Client: The target is an HTH MarR-type domain-containing protein from Actinomycetes: MSDDATTHSTRTRRSRADGARPDAPPPGADEDVPGALEAMICFDIYSASRNLTSVYRPLLDALGLTYPQYLVMRVLWCQGERTVRELVDEIQLDYGTLSPLLKRLEAAGLVDRRRRADDERSVLVSLTAKGAELQERSTQVPDAIGAALDLTPEESADLRRLLHKVSANTLRAAH

The starting design is a 63-residue minibinder: SEIVKYYQNMMKMEVYLDLLDAYERNGGIGDDEELKKDLEKMEKELKEYFGEETFEELKKLMS

Here is the predicted structure of the unmutated complex.
Amino acid sequence: MSDDATTHSTRTRRSRADGARPDAPPPGADEDVPGALEAMICFDIYSASRNLTSVYRPLLDALGLTYPQYLVMRVLWCQGERTVRELVDEIQLDYGTLSPLLKRLEAAGLVDRRRRADDERSVLVSLTAKGAELQERSTQVPDAIGAALDLTPEESADLRRLLHKVSANTLRAAH
Amino acid sequence: SEIVKYYQNMMKMEVYLDLLDAYERNGGIGDDEELKKDLEKMEKELKEYFGEETFEELKKLMS
Repeated sequence: MSDDATTHSTRTRRSRADGARPDAPPPGADEDVPGALEAMICFDIYSASRNLTSVYRPLLDALGLTYPQYLVMRVLWCQGERTVRELVDEIQLDYGTLSPLLKRLEAAGLVDRRRRADDERSVLVSLTAKGAELQERSTQVPDAIGAALDLTPEESADLRRLLHKVSANTLRAAH
Repeated sequence: SEIVKYYQNMMKMEVYLDLLDAYERNGGIGDDEELKKDLEKMEKELKEYFGEETFEELKKLMS
């Protein structure tokens, strides 16, 4: 039942849910031991995320974007102009990580950044014409993801609902 | 907050490695000292969070 992890301390820390217990619990045991079940779900979420990134990678190379750059561009294409704070919240990268990413996108001519006159720490990020035009070539990424996921509309709706619920619950637990 | 910090630092690690790779491939095109300083700061933060030994292992495994 237990996963074959011999230690939880070093090489497996980043990628695996904590090793949980073994085979299906007997009827008389607590079948809903939260830690064991949650550990399997965490591994499944992590594994799916890594696999989806691998599908993205060759497509992003064709667009000339790294994965983090694509995340920023995706938000801007879908939602328009955003403050850096809004991008931090949506992508969950801190300012010290996002700022150099944005500088590279600006240097590539894909976005503009401007400071607000009344708050120099408040930076607005918007697409350039070149950045907006790149969206047309980017549609192959969601198309390929959709094909790789191969979910029915109902399955996709259920998955989104459950992932949003997990995200909201874990964010609340962190606060 | 441990779970959120873990995910944030794993994402930061991925961003750091992608930016580092882009920086090294271009030989620091434009000699972007600001990007270099930002990469050094992220490296320091990742080492503080993961510890130096774990950071170096993640760098090898995720590269």

Where do they meet?

Consultant: At a mostly helical site on the target. The binder's first helix lays Met11, Val15 and Leu19 across a patch formed by target Pro68, Leu93, Thr97, Pro100 and Leu101. Binder Lys12 forms a salt bridge with target Asp94, while Glu34 and Asp38 on the second helix pair with target Lys103. All structures and binding effects here are computed, not measured in a laboratory.

Client: What happens with Y6L, R25E and L61E together?

Consultant: Computed binding goes up, and this variant becomes the reference, on which further edits build. None of the old side chains holds a steady contact with the target. Of the new ones, only Glu61 reaches it, grazing target Arg50. The binder also shifts position, and the contacts do not single out a cause.

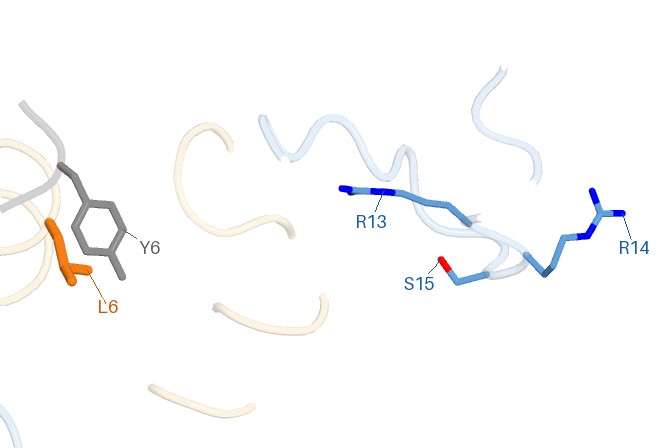
Y6L near target Arg13, Arg14 and Ser15, with the old side chain gray, the new one orange and target residues blue. These views use one predicted model apiece and draw its polar contacts as dashes; the text goes by what most predictions agree on, which may be fewer bonds.

Client: What about reversing that new charge with E61R?

Consultant: Predicted binding is essentially unchanged, so Glu61 stays. The light touch on target Arg50 disappears and the binder shifts. Since a positive residue serves about as well, attraction to Arg50 probably counts for little here.

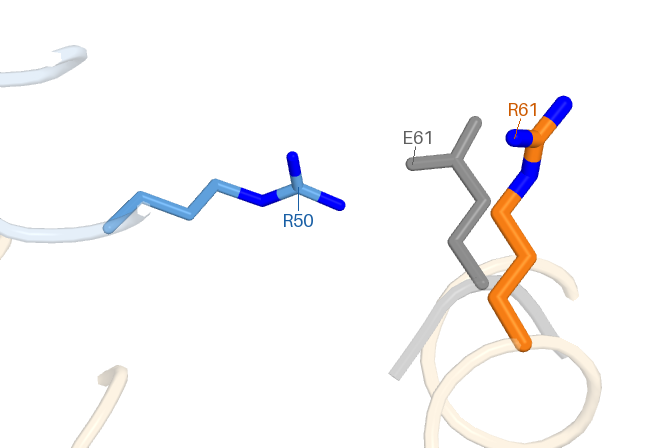
E61R beside target Arg50.

Client: How does K12Y with F50L fare?

Consultant: Computed binding goes down sharply, and both edits are dropped. In the reference, binder Lys12 rests against target Thr97, while Phe50 has no lasting target contact. The variant cannot be placed reliably on the target. Losing the lysine could matter, as could a change in the binder's own packing at position 50.

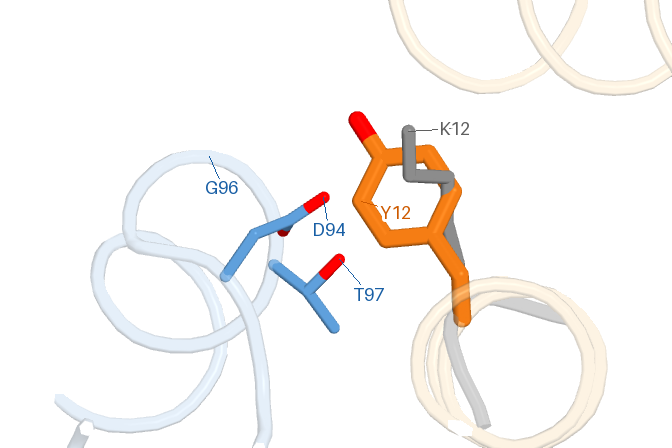
K12Y laid onto the earlier pose, near target Asp94, Gly96 and Thr97.

Client: And K12N, V15N and D38W?

Consultant: That variant is predicted to bind far more weakly, with no dependable placement, and is set aside. Binder Lys12 had touched target Thr97, Val15 had nestled among Pro68, Thr97 and Leu101, and Asp38 had lain on Pro100 and paired with Lys103. A polar amide in valine's largely nonpolar niche is plausibly costly, as is bulky tryptophan replacing a salt bridge, but the effects cannot be separated.

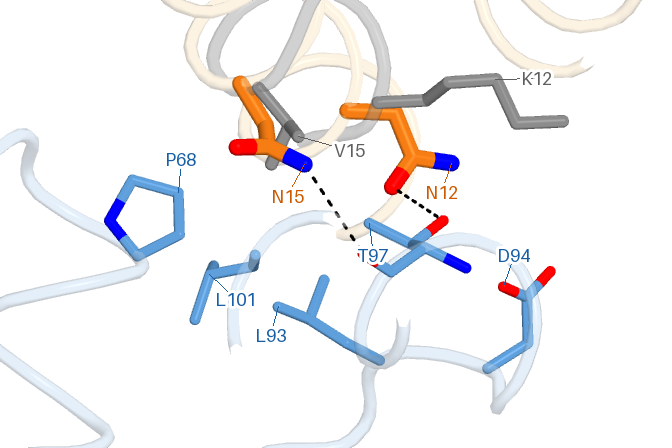
V15N and K12N with target Pro68, Leu93, Asp94, Thr97 and Leu101.

Client: What does T54E do?

Consultant: It is predicted to be beneficial and joins the reference. Neither threonine nor glutamate at this third-helix position keeps a contact with the target, so direct interactions do not explain the gain. Glutamate may suit the helix better, or its charge may complement the target's arginines from a distance.

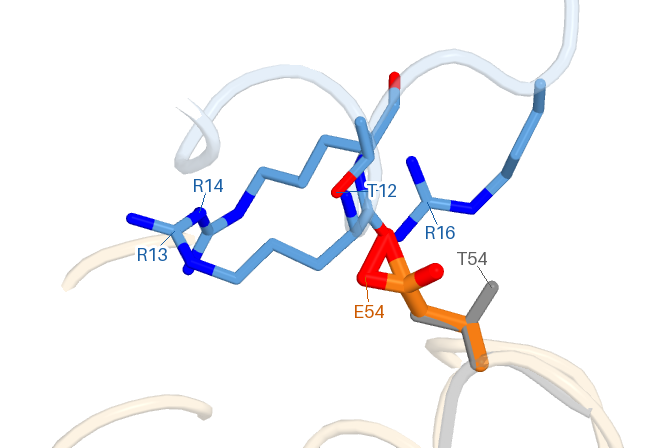
T54E, with the old binder laid onto the new pose, near target Thr12, Arg13, Arg14 and Arg16.

Client: What about S1K with L19R?

Consultant: Predicted binding is greatly reduced, so neither is kept, and no trustworthy arrangement of the complex emerges. Binder Ser1 had no regular partner, whereas Leu19 lay against target Pro100 and Arg104. Arginine at 19 would bring a positive charge near target Arg104 and Lys103, making it the likelier culprit, though it is not tested alone.

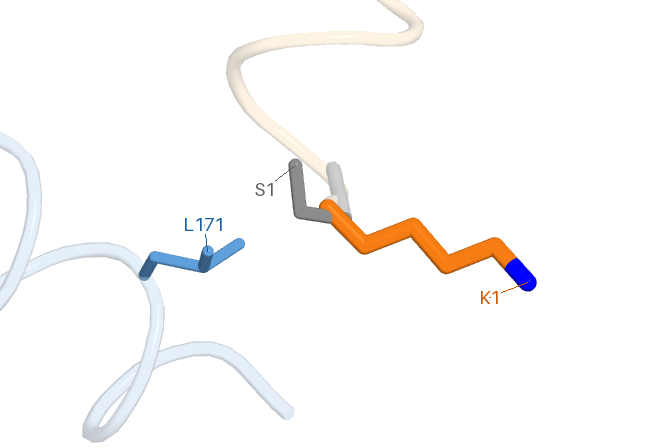
S1K laid onto the earlier pose, near target Leu171.

Client: How do Y7A and D18N compare with the reference?

Consultant: The pair is predicted to impair binding and is discarded. Binder Tyr7 hydrogen-bonds to the backbone of target Ile91 and lies along Gln92 and Leu93; alanine loses all of that. Binder Asp18 touches target Thr66, hydrogen-bonds to Gln69 and forms a salt bridge with Arg104, while neutral asparagine keeps only Thr66. Either loss could account for the decline.

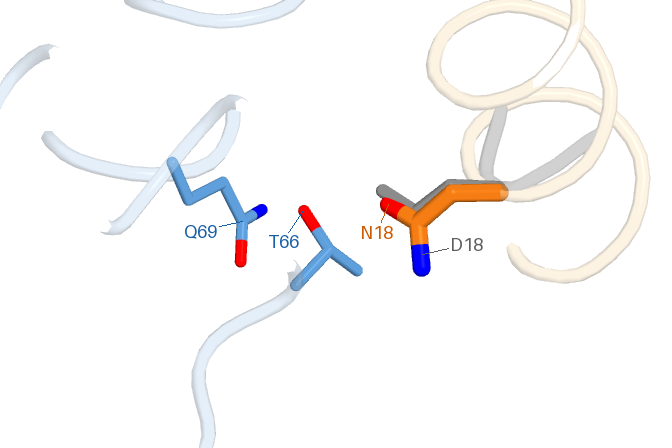
D18N, with the old binder laid onto the new pose, beside target Thr66 and Gln69.

Client: And N26Q?

Consultant: It is predicted to be neutral, and Asn26 remains. The binder moves on the target, but neither amide engages it, so the extra length seems to have nothing to reach.

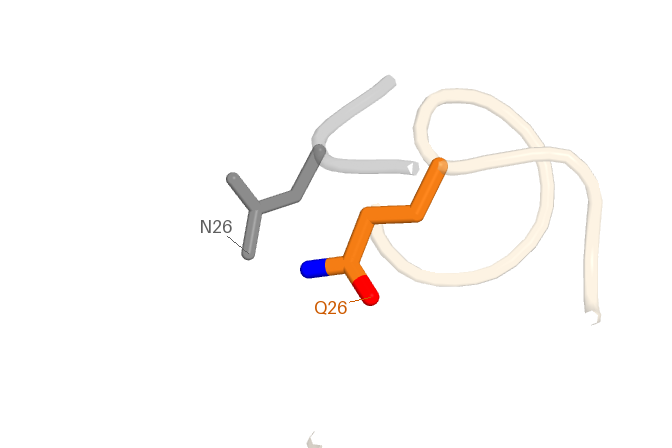
N26Q, with no target residue close enough to be drawn.

Client: What if K12Y is paired with I3V?

Consultant: Computed binding goes down, and the reference stands. Binder Ile3 brushes target Thr170, a contact valine lacks. Tyr12 keeps the contact with target Thr97 but cannot form the salt bridge to Asp94 that Lys12 makes in this comparison. Elsewhere, binder Val15 trades Thr97 for Pro100, Asp38 loses its bridge to Lys103, and Glu61 gains one to Arg50. The lost charge pairs may explain the drop. Tyr12 still permits a defined complex here, hinting that F50L contributed to the earlier, larger loss.

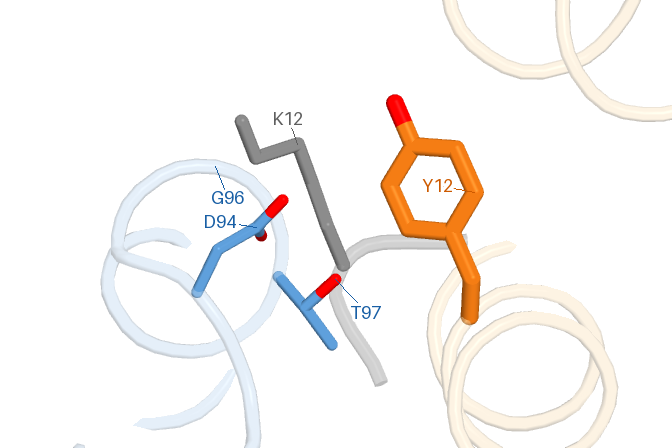
K12Y beside target Asp94, Gly96 and Thr97.

Client: What comes of M11Q with D38V?

Consultant: This variant is predicted to bind more weakly and is not carried forward. Binder Met11 fits against target Tyr67, Pro68 and Leu93, while the more polar glutamine loses Pro68. Val38 still touches target Pro100 but has no charge to pair with Lys103. The binder shifts and its Glu61 gains a salt bridge to target Arg50, which apparently does not compensate.

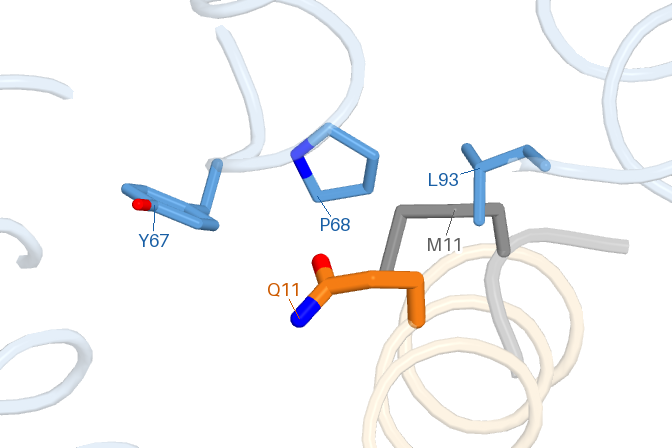
M11Q among target Tyr67, Pro68 and Leu93.

Client: And I3L alone?

Consultant: Computed binding holds about level, so Ile3 stays. Its faint contact with target Thr170 vanishes with leucine, suggesting that the contact is dispensable.

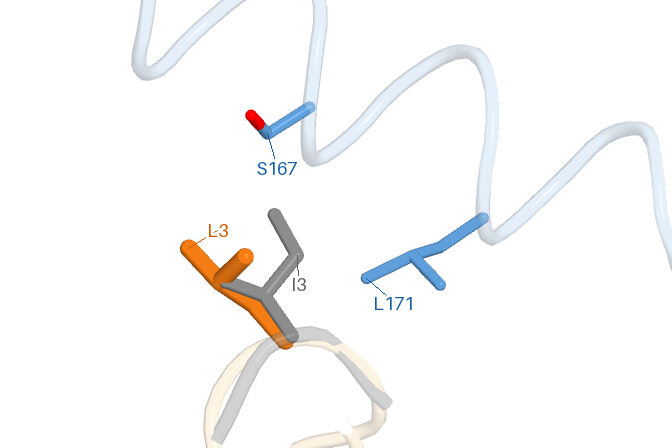
I3L, with the old binder laid onto the new pose, near target Ser167 and Leu171.

Client: What does K41R do?

Consultant: Predicted binding is improved, and Arg41 enters the reference. Binder Lys41 had no stable hold on the target. Arginine lies against target Gly96 and hydrogen-bonds to its backbone, while neighboring binder Met42 gains contact with Thr97. Both side chains are positive, so the gain probably comes from arginine's reach and its broad guanidinium group, which suit the backbone left accessible by a glycine.

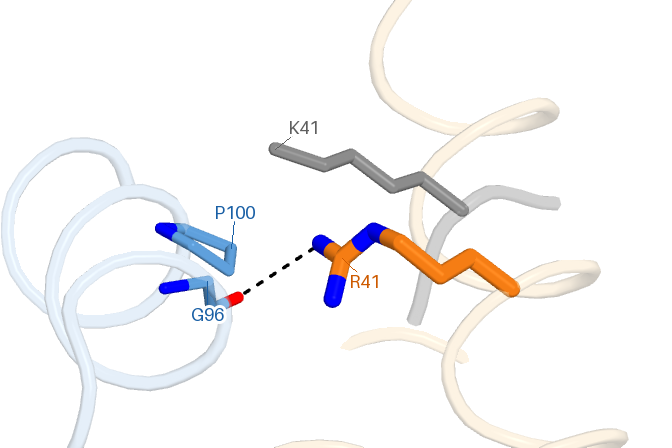
K41R near target Gly96 and Pro100.

Client: What about the same swap at position 12, K12R?

Consultant: Predicted binding is about the same, and Lys12 is retained. Here lysine only leans on target Thr97, whereas arginine adds a hydrogen bond to it and a salt bridge with Asp94. Extra polar contacts need not pay off, perhaps because they replace interactions with water. Either basic residue seems acceptable.

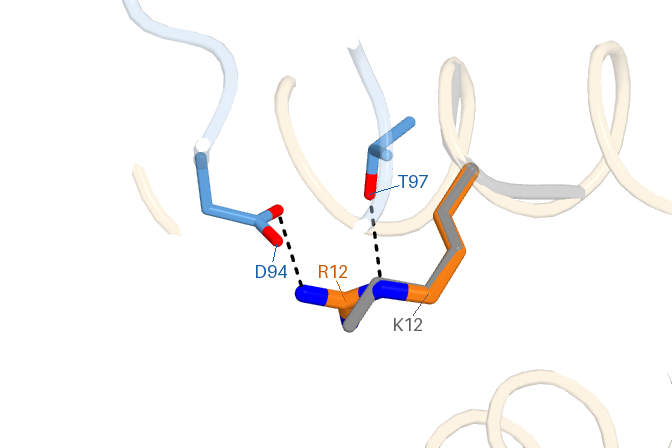
K12R, with the old binder laid onto the new pose, beside target Asp94 and Thr97.

Client: How about V4L with L39I?

Consultant: The pair is predicted to improve binding, and both edits join the reference. Binder Val4 skims target Gln92, and the longer leucine also grazes Leu171. Position 39 stays off the target either way. Further along, binder Asp18 picks up a hydrogen bond to target Gln69, and Ala22 settles against Arg104. The first helix may be seated better, though neither edit can be credited alone.

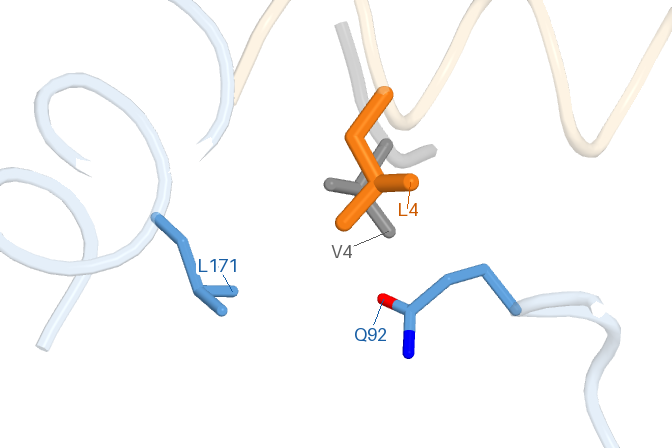
V4L near target Gln92 and Leu171.

Client: What does I3L do in this background?

Consultant: Again it is predicted to be neutral and is left out. Binder Ile3 now sits against target Ile45, whereas leucine just reaches Ser167. The binder shifts, and its Lys12 gains contact with target Thr97. Position 3 appears to tolerate either isomer.

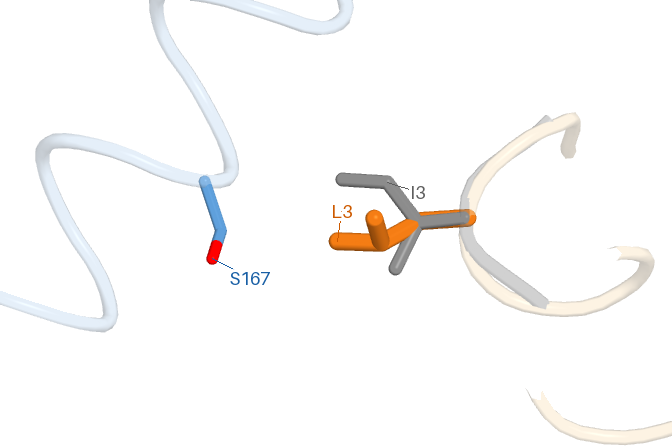
I3L, with the old binder laid onto the new pose, near target Ser167.

Client: And M62L?

Consultant: Computed binding shows no real change, so Met62 stays. Methionine has no persistent target contact, and leucine only brushes target Arg57, probably too lightly to matter.

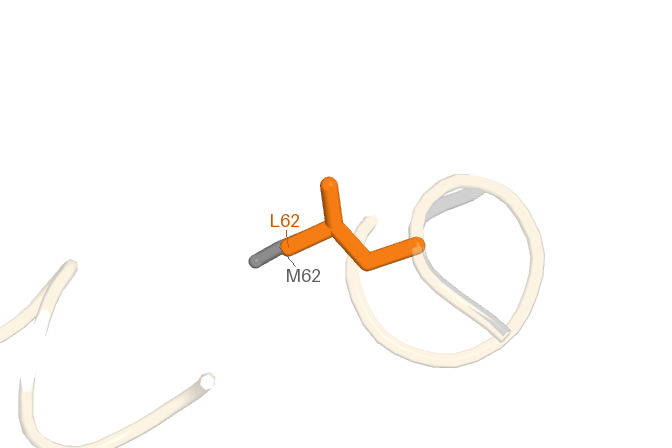
M62L, with the old binder laid onto the new pose and no target residue close enough to be drawn.

Client: What happens with L6A, E14D and D18L?

Consultant: They are predicted to be strongly deleterious and are rejected. Binder Leu6 by now rests on target Tyr46, which alanine scarcely reaches. Shortening Glu14 to aspartate preserves contact with target Pro68 but breaks the salt bridge to Arg57. Leu18 touches target Thr66, Gln69 and Arg104, yet lacks the hydrogen bond and salt bridge of Asp18. Binder Tyr7 also loses target Leu93. The combined losses suggest that side-chain length and charge both matter along this helix.

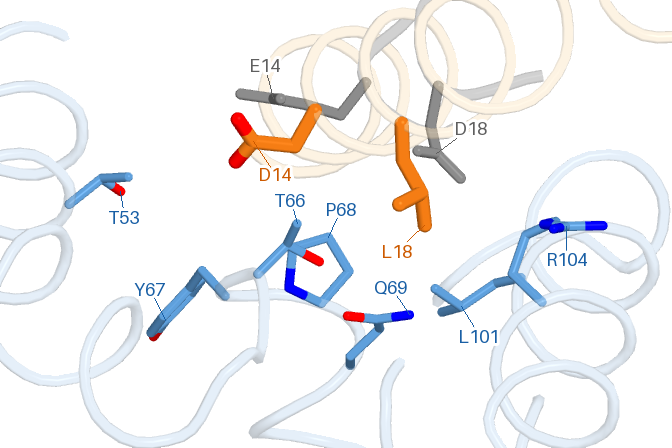
D18L and E14D with target residues including Thr66, Pro68, Gln69 and Arg104.

Client: Which design comes out best overall?

Consultant: The one carrying V4L, Y6L, R25E, L39I, K41R, T54E and L61E. It is predicted to bind far more tightly than the start, with a confidently modelled interface. Its sequence is: SEILKLYQNMMKMEVYLDLLDAYEENGGIGDDEELKKDIERMEKELKEYFGEEEFEELKKEMS

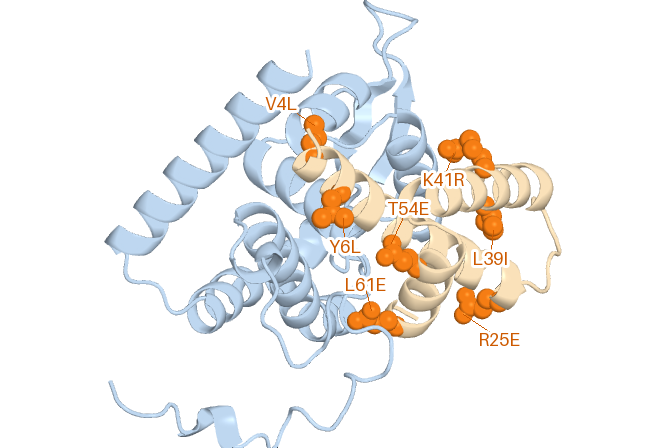
The whole final complex, with the target pale blue, the binder pale orange and side chains that differ from the start as orange spheres.

Client: So what does this target want from a binder?

Consultant: The predictions favor a first helix with a nonpolar face: Met11 and Val15 on the patch around target Pro68 and Leu93, Leu19 on Pro100, and Leu6 on Tyr46. Binder Tyr7 adds an aromatic ring and a hydrogen bond to the target's backbone at Ile91.

Around that face, they favor acids matched to the target's basic residues: binder Glu14 for Arg57, Asp18 for Arg104, and Glu34 and Asp38 for Lys103. Position 12 suits lysine or arginine near target Asp94, and position 41 prefers arginine against Gly96. Glu54 helps without a steady contact, while positions 3, 26, 61 and 62 show some tolerance.

The predictions argue against polar or charged residues at 11, 15 and 19, trimming 6, 7 or 14, and removing the charge at 12, 18 or 38. Those warnings all come from combined edits, so each is less certain than the isolated gains from K41R and T54E.